# A Helical Minibinder on the Acidic Surface of TsaE

A lone leucine stands among aspartates and glutamates on one face of TsaE, a tRNA threonylcarbamoyladenosine biosynthesis protein from Flavobacteriaceae. A 72-residue minibinder lays two helices across this surface. All structures and outcomes described here are computational predictions, untested by experiment.

Target sequence: MKERFELQRLEEIANTVIHTASSKIICLYGPMGAGKTTLVKAIIKSLGGIDRGNSPTFSLVNEYHDANGQVLAYHFDFYRIDHIDEVLDLGFEDYLYSGAWVFIEWPEKVEELLDVGFDRIHLQIIDENTRAIEFFPS

Starting binder: SRRYTEEDLDEAYKNIEEARERYDEAEANVEGAEGEEDYIEKKAELKEAVGEYRDAWREYRYVKARLEAQNQ

Predicted structure:
């Protein structure tokens, strides 16, 4: 998928990602403010995930559950990590094999840890209300 | 059946430190790579070093969890 969209169509974009994804492991690229976090939350909502609301004060991973209380998705944001040690100490690889959806923002420092197939989303800012998305299934 | 000791945990942590050094060296080598062939070779070495570093952390977490369980 490669298109421009207005942010009010985000749910439609999220549904397209779900139906065309080739992996549950999805890396998101793009500048701050491009809508990566908002898109991840829209995807998780479309999957039937329960929104956690406010996150803890500081966390590398947020966990989302389905209606049955099972873990549906993990959402990682690696923007502020200083060294890969933080990721390894977390046991990041165990999340990749969990069977849940895994969404990774700012994946650049962890790409070498991805020993499984993963999909890529690139977001770009076109203007205040418009983004460009490119989705690369693996 | 196997019991773990504080010495086992210390050894696992030392292995992390050694793997970190190899990871840091491999990362620097990629940054210094000259040409496509050298870059590809250095990236393969980095990927191997990352795997070893992850495995060392994994062993440490395993030994730590087992030692904590033994002390309960």
């Amino acid at each position: 998928m490669k298109e421009r969209f207005e942010l009010q169509r985000l749910e439609e974009i999220a549904n397209t990602v779900i139906h065309t994804a080739s992996s549950k492991i999805i890396c998101l690229y793009g500048p701050m403010g491009a809508g990566k976090t908002t898109l991840v939350k829209a995807i998780i909502k479309s999957l039937g995930g329960i929104d956690r609301g406010n996150s803890p004060t500081f966390s590398l991973v947020n966990e989302y559950h389905d209606a049955n209380g099972q873990v549906l998705a993990y959402h990682f944001d690696f923007y502020r990590i200083d060294h890969i040690d933080e990721v390894l100490d977390l046991g990041f690889e165990d999340y990749l094999y969990s069977g849940a959806w895994v969404f990774i923002e700012w994946p650049e420092k962890v790409e070498e840890l991805l020993d499984v197939g993963f999909d890529r989303i690139h977001l770009q800012i076109i203007d205040e209300n418009t983004r460009a998305i490119e989705f690369f299934p693996s | 059946s196997r019991r773990y000791t504080e010495e086992d945990l210390d050894e696992a942590y030392k292995n992390i430190e050694e793997a970190r050094e190899r990871y840091d060296e491999a990362e620097a080598n990629v940054e210094g790579a000259e040409g496509e062939e050298d870059y590809i070779e250095k990236k393969a070495e980095l990927k191997e070093a990352v795997g070893e570093y992850r495995d060392a952390w994994r062993e440490y977490r395993y030994v730590k969890a087992r030692l904590e369980a033994q002390n309960q």

That leucine is the target's Leu88, with His83, Ile84, Asp85 and Asp89 to one side and Glu93, Asp94, Glu112, Leu113 and Asp115 nearby. Substitutions are always in the binder, and residues numbered above 72 always belong to the target. Each variant is built from and compared with the parent, the best design up to that point.

## Around Asp85 and Leu88

The first variant combines Lys43→Asp with Trp57→Leu. Lys43 forms a salt bridge with Glu112, while Trp57 lies across Asp85, Leu88 and Asp89. The variant is predicted to bind worse and has no reliable pose. Aspartate may repel the glutamate, and leucine offers less surface than an indole ring, but the two effects cannot be separated.

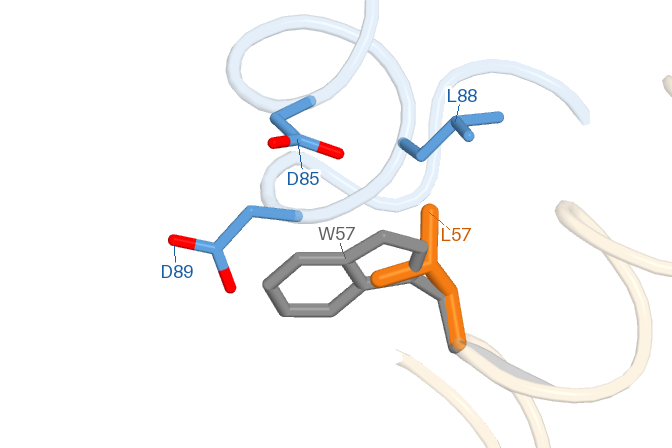
Trp57→Leu overlaid on the parent's pose near Asp85, Leu88 and Asp89, with the old side chain gray, the new one orange and the target's residues blue. These views use one predicted model apiece and draw its polar contacts as dashes; the text follows the consensus of the predictions, so the two can differ.

Arg20→Leu and Tyr53→Arg come next. Arg20 rests on His83 and pairs with Asp85, and Tyr53 covers His83, Ile84 and Leu88. The modelled interface deteriorates, leaving the binder's placement uncertain. Plausibly the charge is misplaced, withdrawn from an aspartate and set against nonpolar side chains.

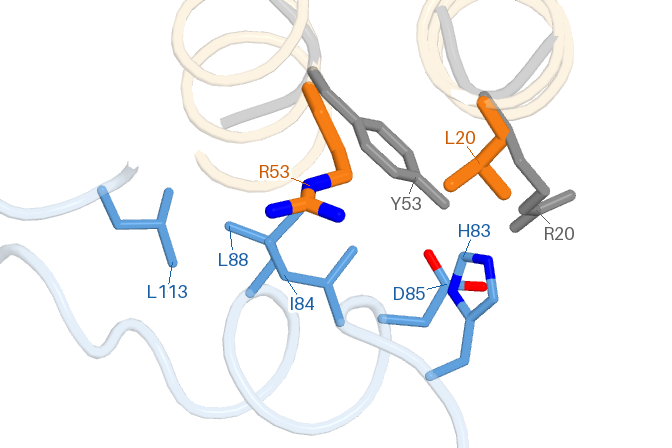
Arg20→Leu and Tyr53→Arg on the parent's pose, with His83, Ile84, Asp85 and Leu88.

## Between Glu112 and Leu88

Asn15→Pro alters a position with no persistent target contact, and the accompanying Leu46→Met replaces a side chain that leans on Glu112. Predicted affinity increases, and this variant becomes the parent. Met46 keeps the contact, and Tyr53 now also reaches Asp85. Flexible methionine may fit better along the glutamate, although proline, which usually strains a helix, could also adjust the binder's shape.

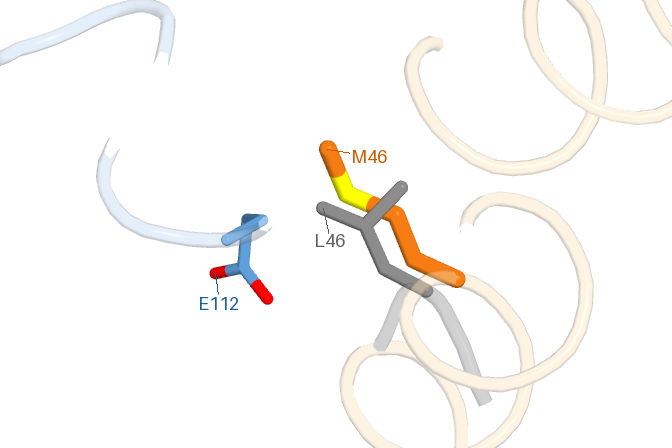
Leu46→Met beside the target's Glu112.

Asp8→Glu, away from the interface, is paired with Arg54→Asn. Arg54 lies against Leu88 and Glu93 and forms a salt bridge with Asp115. The variant underperforms badly in silico, with no dependable pose. Losing the salt bridge may be costly in this parent, where Tyr53 is the neighbor.

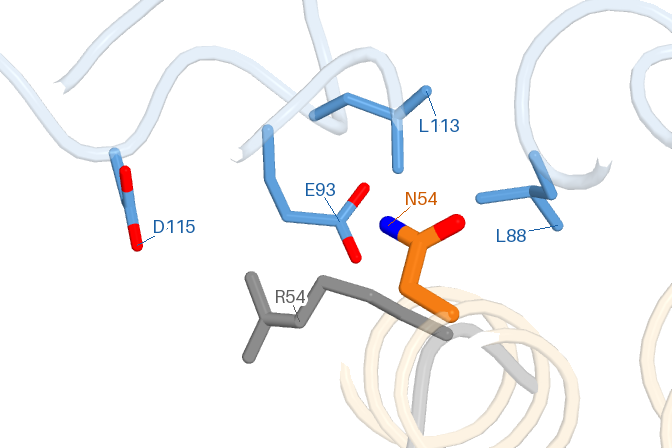
Arg54→Asn on the parent's pose, with Leu88, Glu93, Leu113 and Asp115.

The following variant carries Asp24→Asn and Val50→Trp. Asp24 has no lasting contact in this parent, whereas Val50 nestles against Glu112 and Leu113. Predicted affinity decreases sharply, and no convincing complex emerges. An indole may simply be too large for the space that valine fills.

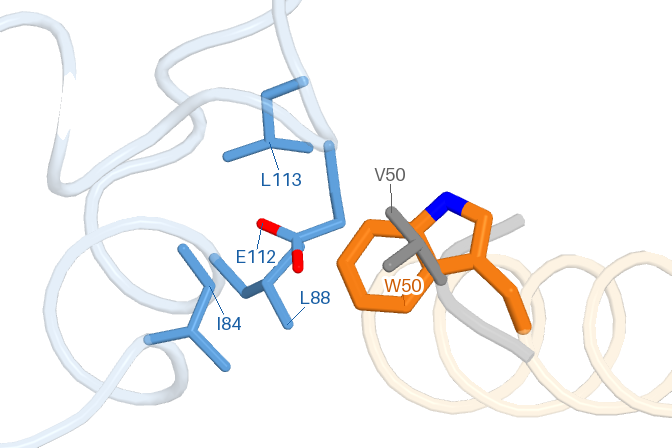
Val50→Trp among Ile84, Leu88, Glu112 and Leu113.

Arg54→Asn returns, now with Tyr53→Leu. Tyr53 touches Ile84, Asp85 and Leu88 and hydrogen-bonds to Asp85, while Arg54 still reaches Leu88, Glu93 and Asp115. The modelled interface improves greatly, and both substitutions are carried forward. Leu53 and Asn54 each meet Leu88, and Asn54 hydrogen-bonds to Glu93. The binder's Lys47 takes over the salt bridge to Asp115 and bonds to the backbone of Glu112. Shorter side chains may let the helix settle more snugly. The contrasting results with Asn54 suggest that its value depends on its surroundings.

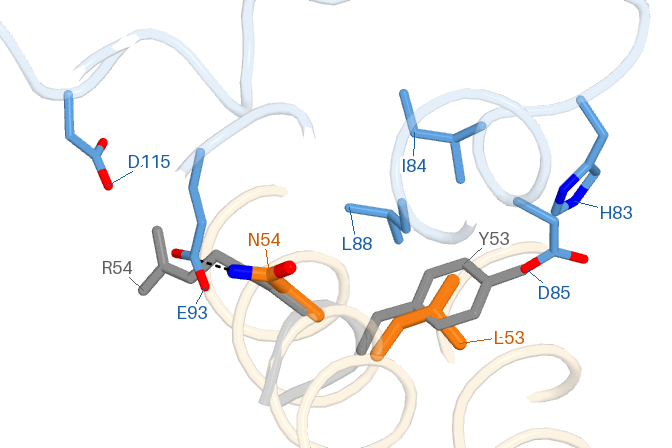
Tyr53→Leu and Arg54→Asn with Ile84, Asp85, Leu88, Glu93 and Asp115.

## The first helix and the acidic rim

Asp8→Glu also returns, alongside Glu27→Lys. Neither original residue has a steady partner on the target. This variant outperforms the parent in silico and replaces it. The new side chains make no steady contact either, but the binder's Tyr23 now lies against Glu112 and hydrogen-bonds to it, while Lys43 and Lys47 give up their bonds to that residue. A more positive binder may suit the acidic surface, though neither substitution is tested alone.

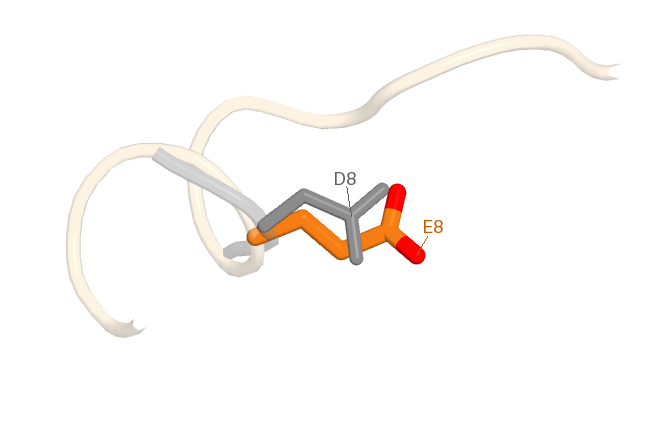
Asp8→Glu, with no target residue close enough to be drawn.

Leu53→Ile and Arg61→Asn are tested together. Leu53 touches Leu88, and Arg61 hydrogen-bonds to the Leu88 backbone, rests on Gly91 and pairs with Asp94. The pair is predicted to diminish binding severely, and the pose is unresolved. Asparagine lacks arginine's reach and charge, and isoleucine's branching near the backbone may sit less comfortably in the helix.

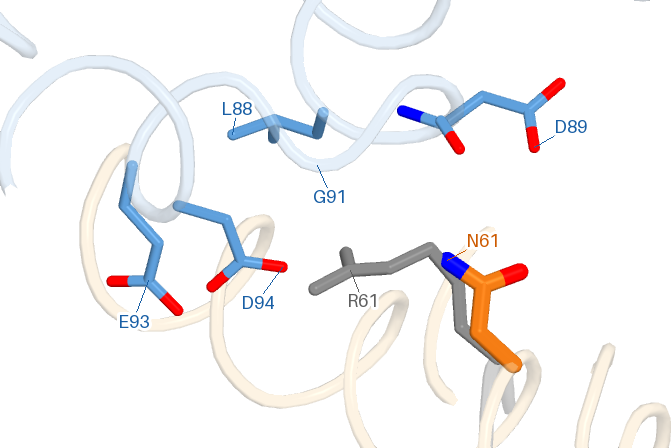
Arg61→Asn on the parent's pose, with Leu88, Gly91, Glu93 and Asp94.

Ala12→Leu accompanies Lys27→Glu, which restores the starting residue. Neither position makes regular contact with the target. The variant is predicted to bind far worse. Both remain out of contact, but Tyr23 leaves Glu112, and Lys43 and Lys47 regain their bonds to it. This reversal suggests that the charge at 27 influences which residues engage Glu112. The contacts do not explain the size of the loss, to which Leu12 may contribute.

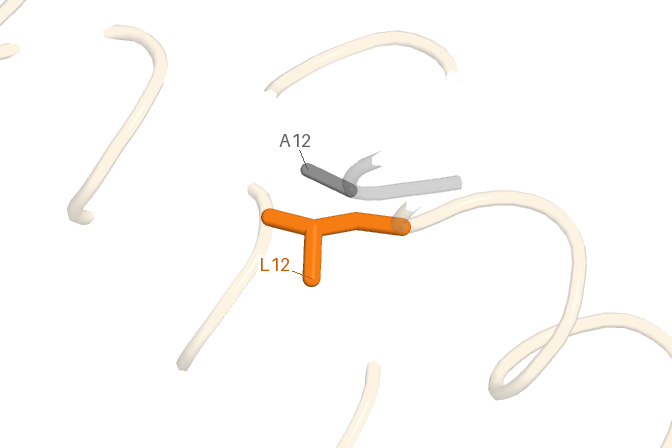
Ala12→Leu, with no target residue near enough to show.

## From His83 to Glu112

Arg20→Met and Met46→Ala act at opposite sides of the site. Arg20 lies on His83 and Asp85, forming a salt bridge with the latter, and Met46 rests on Glu112. The modelled interface deteriorates markedly, without a credible pose. Methionine, like leucine earlier, cannot pair with an aspartate, and alanine probably leaves a gap at Glu112.

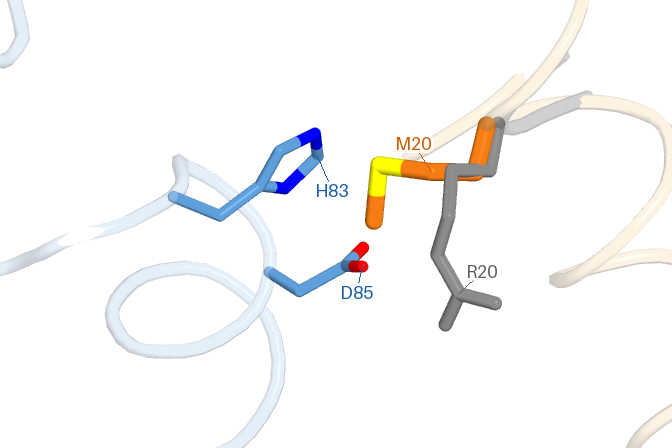
Arg20→Met on the parent's pose, beside His83 and Asp85.

In another variant, Tyr23→Phe joins Leu53→Arg. Tyr23 spans His83, Ile84 and Glu112, hydrogen-bonding to the last, while Leu53 meets Leu88. Predicted affinity falls steeply, and the binder finds no clear position. Phenylalanine lacks the hydroxyl for that bond, and arginine again brings charge to a nonpolar contact.

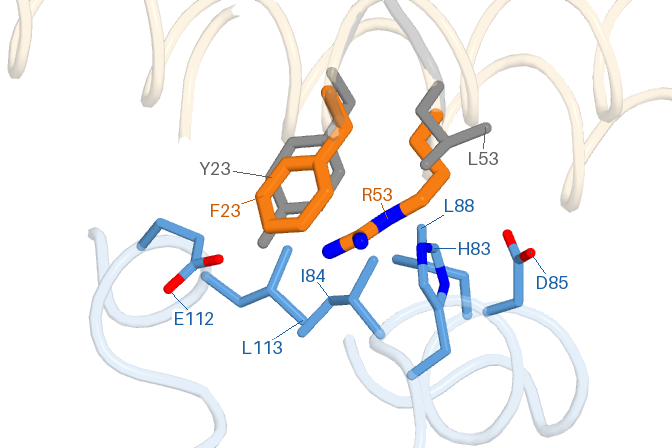
Tyr23→Phe and Leu53→Arg on the parent's pose, with His83, Ile84, Leu88 and Glu112.

Tyr23→Glu replaces the same ring, while Lys47→His changes a residue that now only grazes Glu112 and Asp115. In silico, the variant underperforms by a wide margin and yields no trustworthy pose. Glutamate probably gives up the aromatic packing and repels Glu112, while histidine removes most of a positive charge near the acids.

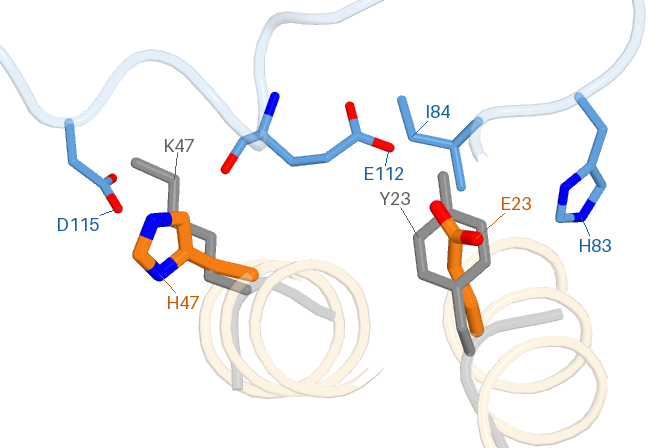
Tyr23→Glu and Lys47→His on the parent's pose, with His83, Ile84, Glu112 and Asp115.

## The second helix over Leu88 and Leu113

Leu53→Lys and Trp57→Gly change two residues that touch Leu88. Trp57 also covers Asp85 and Asp89 and hydrogen-bonds to Asp85. The variant is predicted to bind much worse, with its placement undetermined. The pair likely strips nonpolar cover from Leu88, and glycine may also loosen the helix.

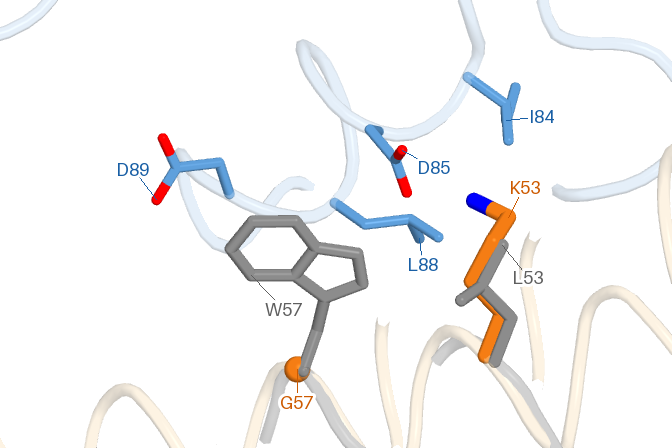
Leu53→Lys and Trp57→Gly on the parent's pose, with Ile84, Asp85, Leu88 and Asp89.

Asn54→Tyr is combined with Trp57→Ser. Asn54 touches Leu88 and bonds to Glu93, while Trp57 spans Asp85, Leu88 and Asp89. Predicted affinity decreases substantially, and the binder shifts. Tyr54 contacts Leu88, Glu93 and Leu113 and bonds to the Leu113 backbone, but Ser57 retains only Leu88. Although the binder's Tyr13 gains a hydrogen bond to Asp85, Arg20 loses its packing on His83 and Asp85, and Tyr23 leaves His83. The new contacts apparently cannot repay these losses.

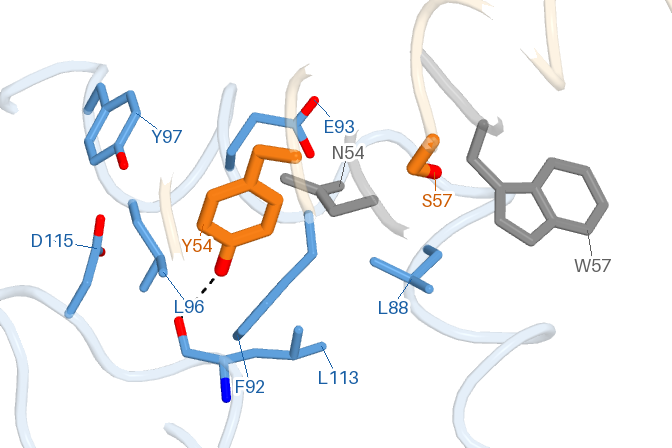
Asn54→Tyr and Trp57→Ser with Leu88, Glu93, Leu113 and Asp115.

Lys47→Glu and Val50→Thr follow. Lys47 brushes Glu112 and Asp115, and Val50 sits against Glu112 and Leu113. Together they are predicted to diminish binding greatly. The binder adopts a different pose, in which Glu47 hydrogen-bonds to the target's Thr37 and Thr50 skims the target's Leu7 and Arg131. An added negative charge and a hydroxyl in place of a methyl probably both suit the original site poorly.

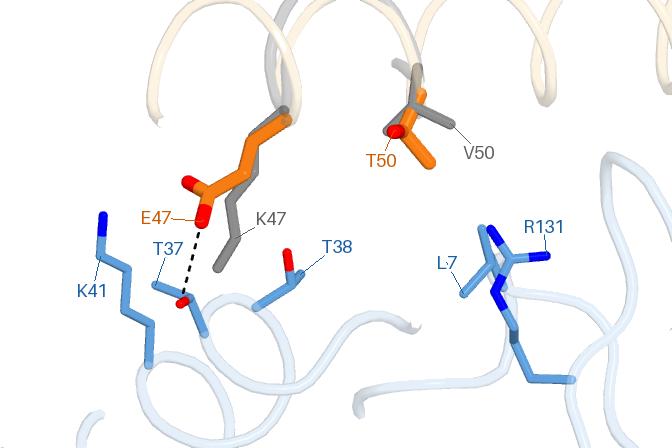
Lys47→Glu and Val50→Thr, with the parent laid onto the variant's pose, near the target's Leu7, Thr37 and Arg131.

Lys43→Thr comes with Val50→Ile. In this parent Lys43 pairs with Glu111, and Val50 contacts Glu112 and Leu113. The modelled interface deteriorates considerably as the binder slips. Neither new residue holds a stable contact, Met46 leaves Glu112, and Arg61 lifts off Gly91. Threonine cannot form the salt bridge, and even one extra carbon at position 50 may disturb the fit.

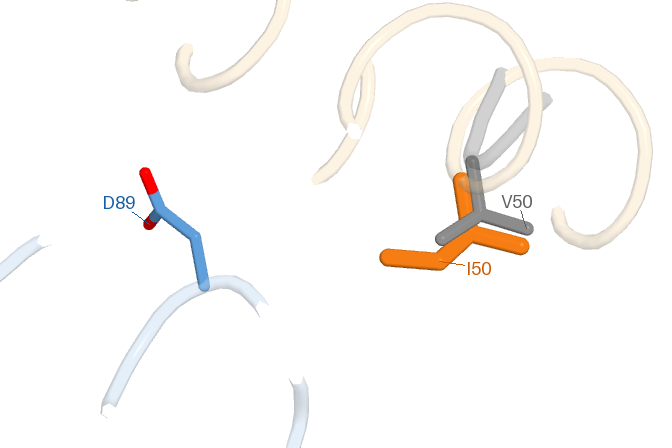
Lys43→Thr is omitted from this view of Val50→Ile and Asp89, in which the parent is laid onto the variant's pose.

## What the site asks of a binder

The best design carries Asp8→Glu, Asn15→Pro, Glu27→Lys, Leu46→Met, Tyr53→Leu and Arg54→Asn. It is predicted to bind far better than the starting design, with a confidently modelled interface.

Final binder: SRRYTEEELDEAYKPIEEARERYDEAKANVEGAEGEEDYIEKKAEMKEAVGELNDAWREYRYVKARLEAQNQ

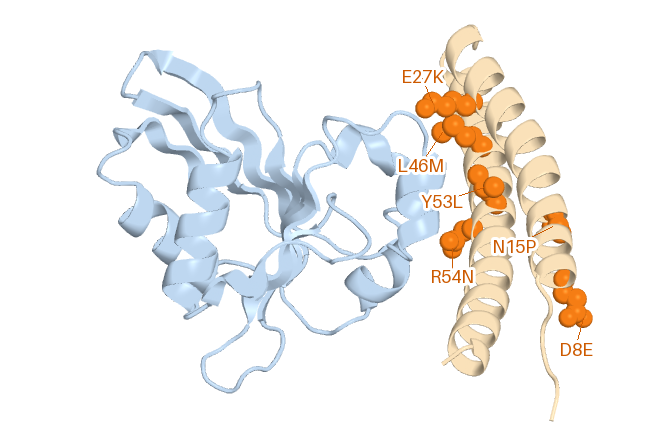
The whole final complex, with the target pale blue, the binder pale orange and side chains that differ from the start as orange spheres.

Because substitutions come in pairs, preferences at single positions remain inferences. The predictions favor a closely fitted nonpolar center: Leu53 and a broad Trp57 over the target's Leu88, a compact Val50 against Leu113, and Met46 along Glu112. Beside Leu53, the short polar Asn54 bonds to Glu93. On the first helix, Tyr23 offers a ring to His83 and Ile84 and a hydroxyl to Glu112, while Asp24 bonds to His83.

Around this center, the predictions favor long, positive side chains: Arg20 for Asp85, Lys43 for Glu111, Arg58 for Glu93 and Arg61 for Asp94, with lysines also at 27 and 47. They disfavor charge at 53, smaller residues at 57, added bulk or polarity at 50, and acidic residues at 23, 43 or 47, where the binder faces the target's own carboxylates.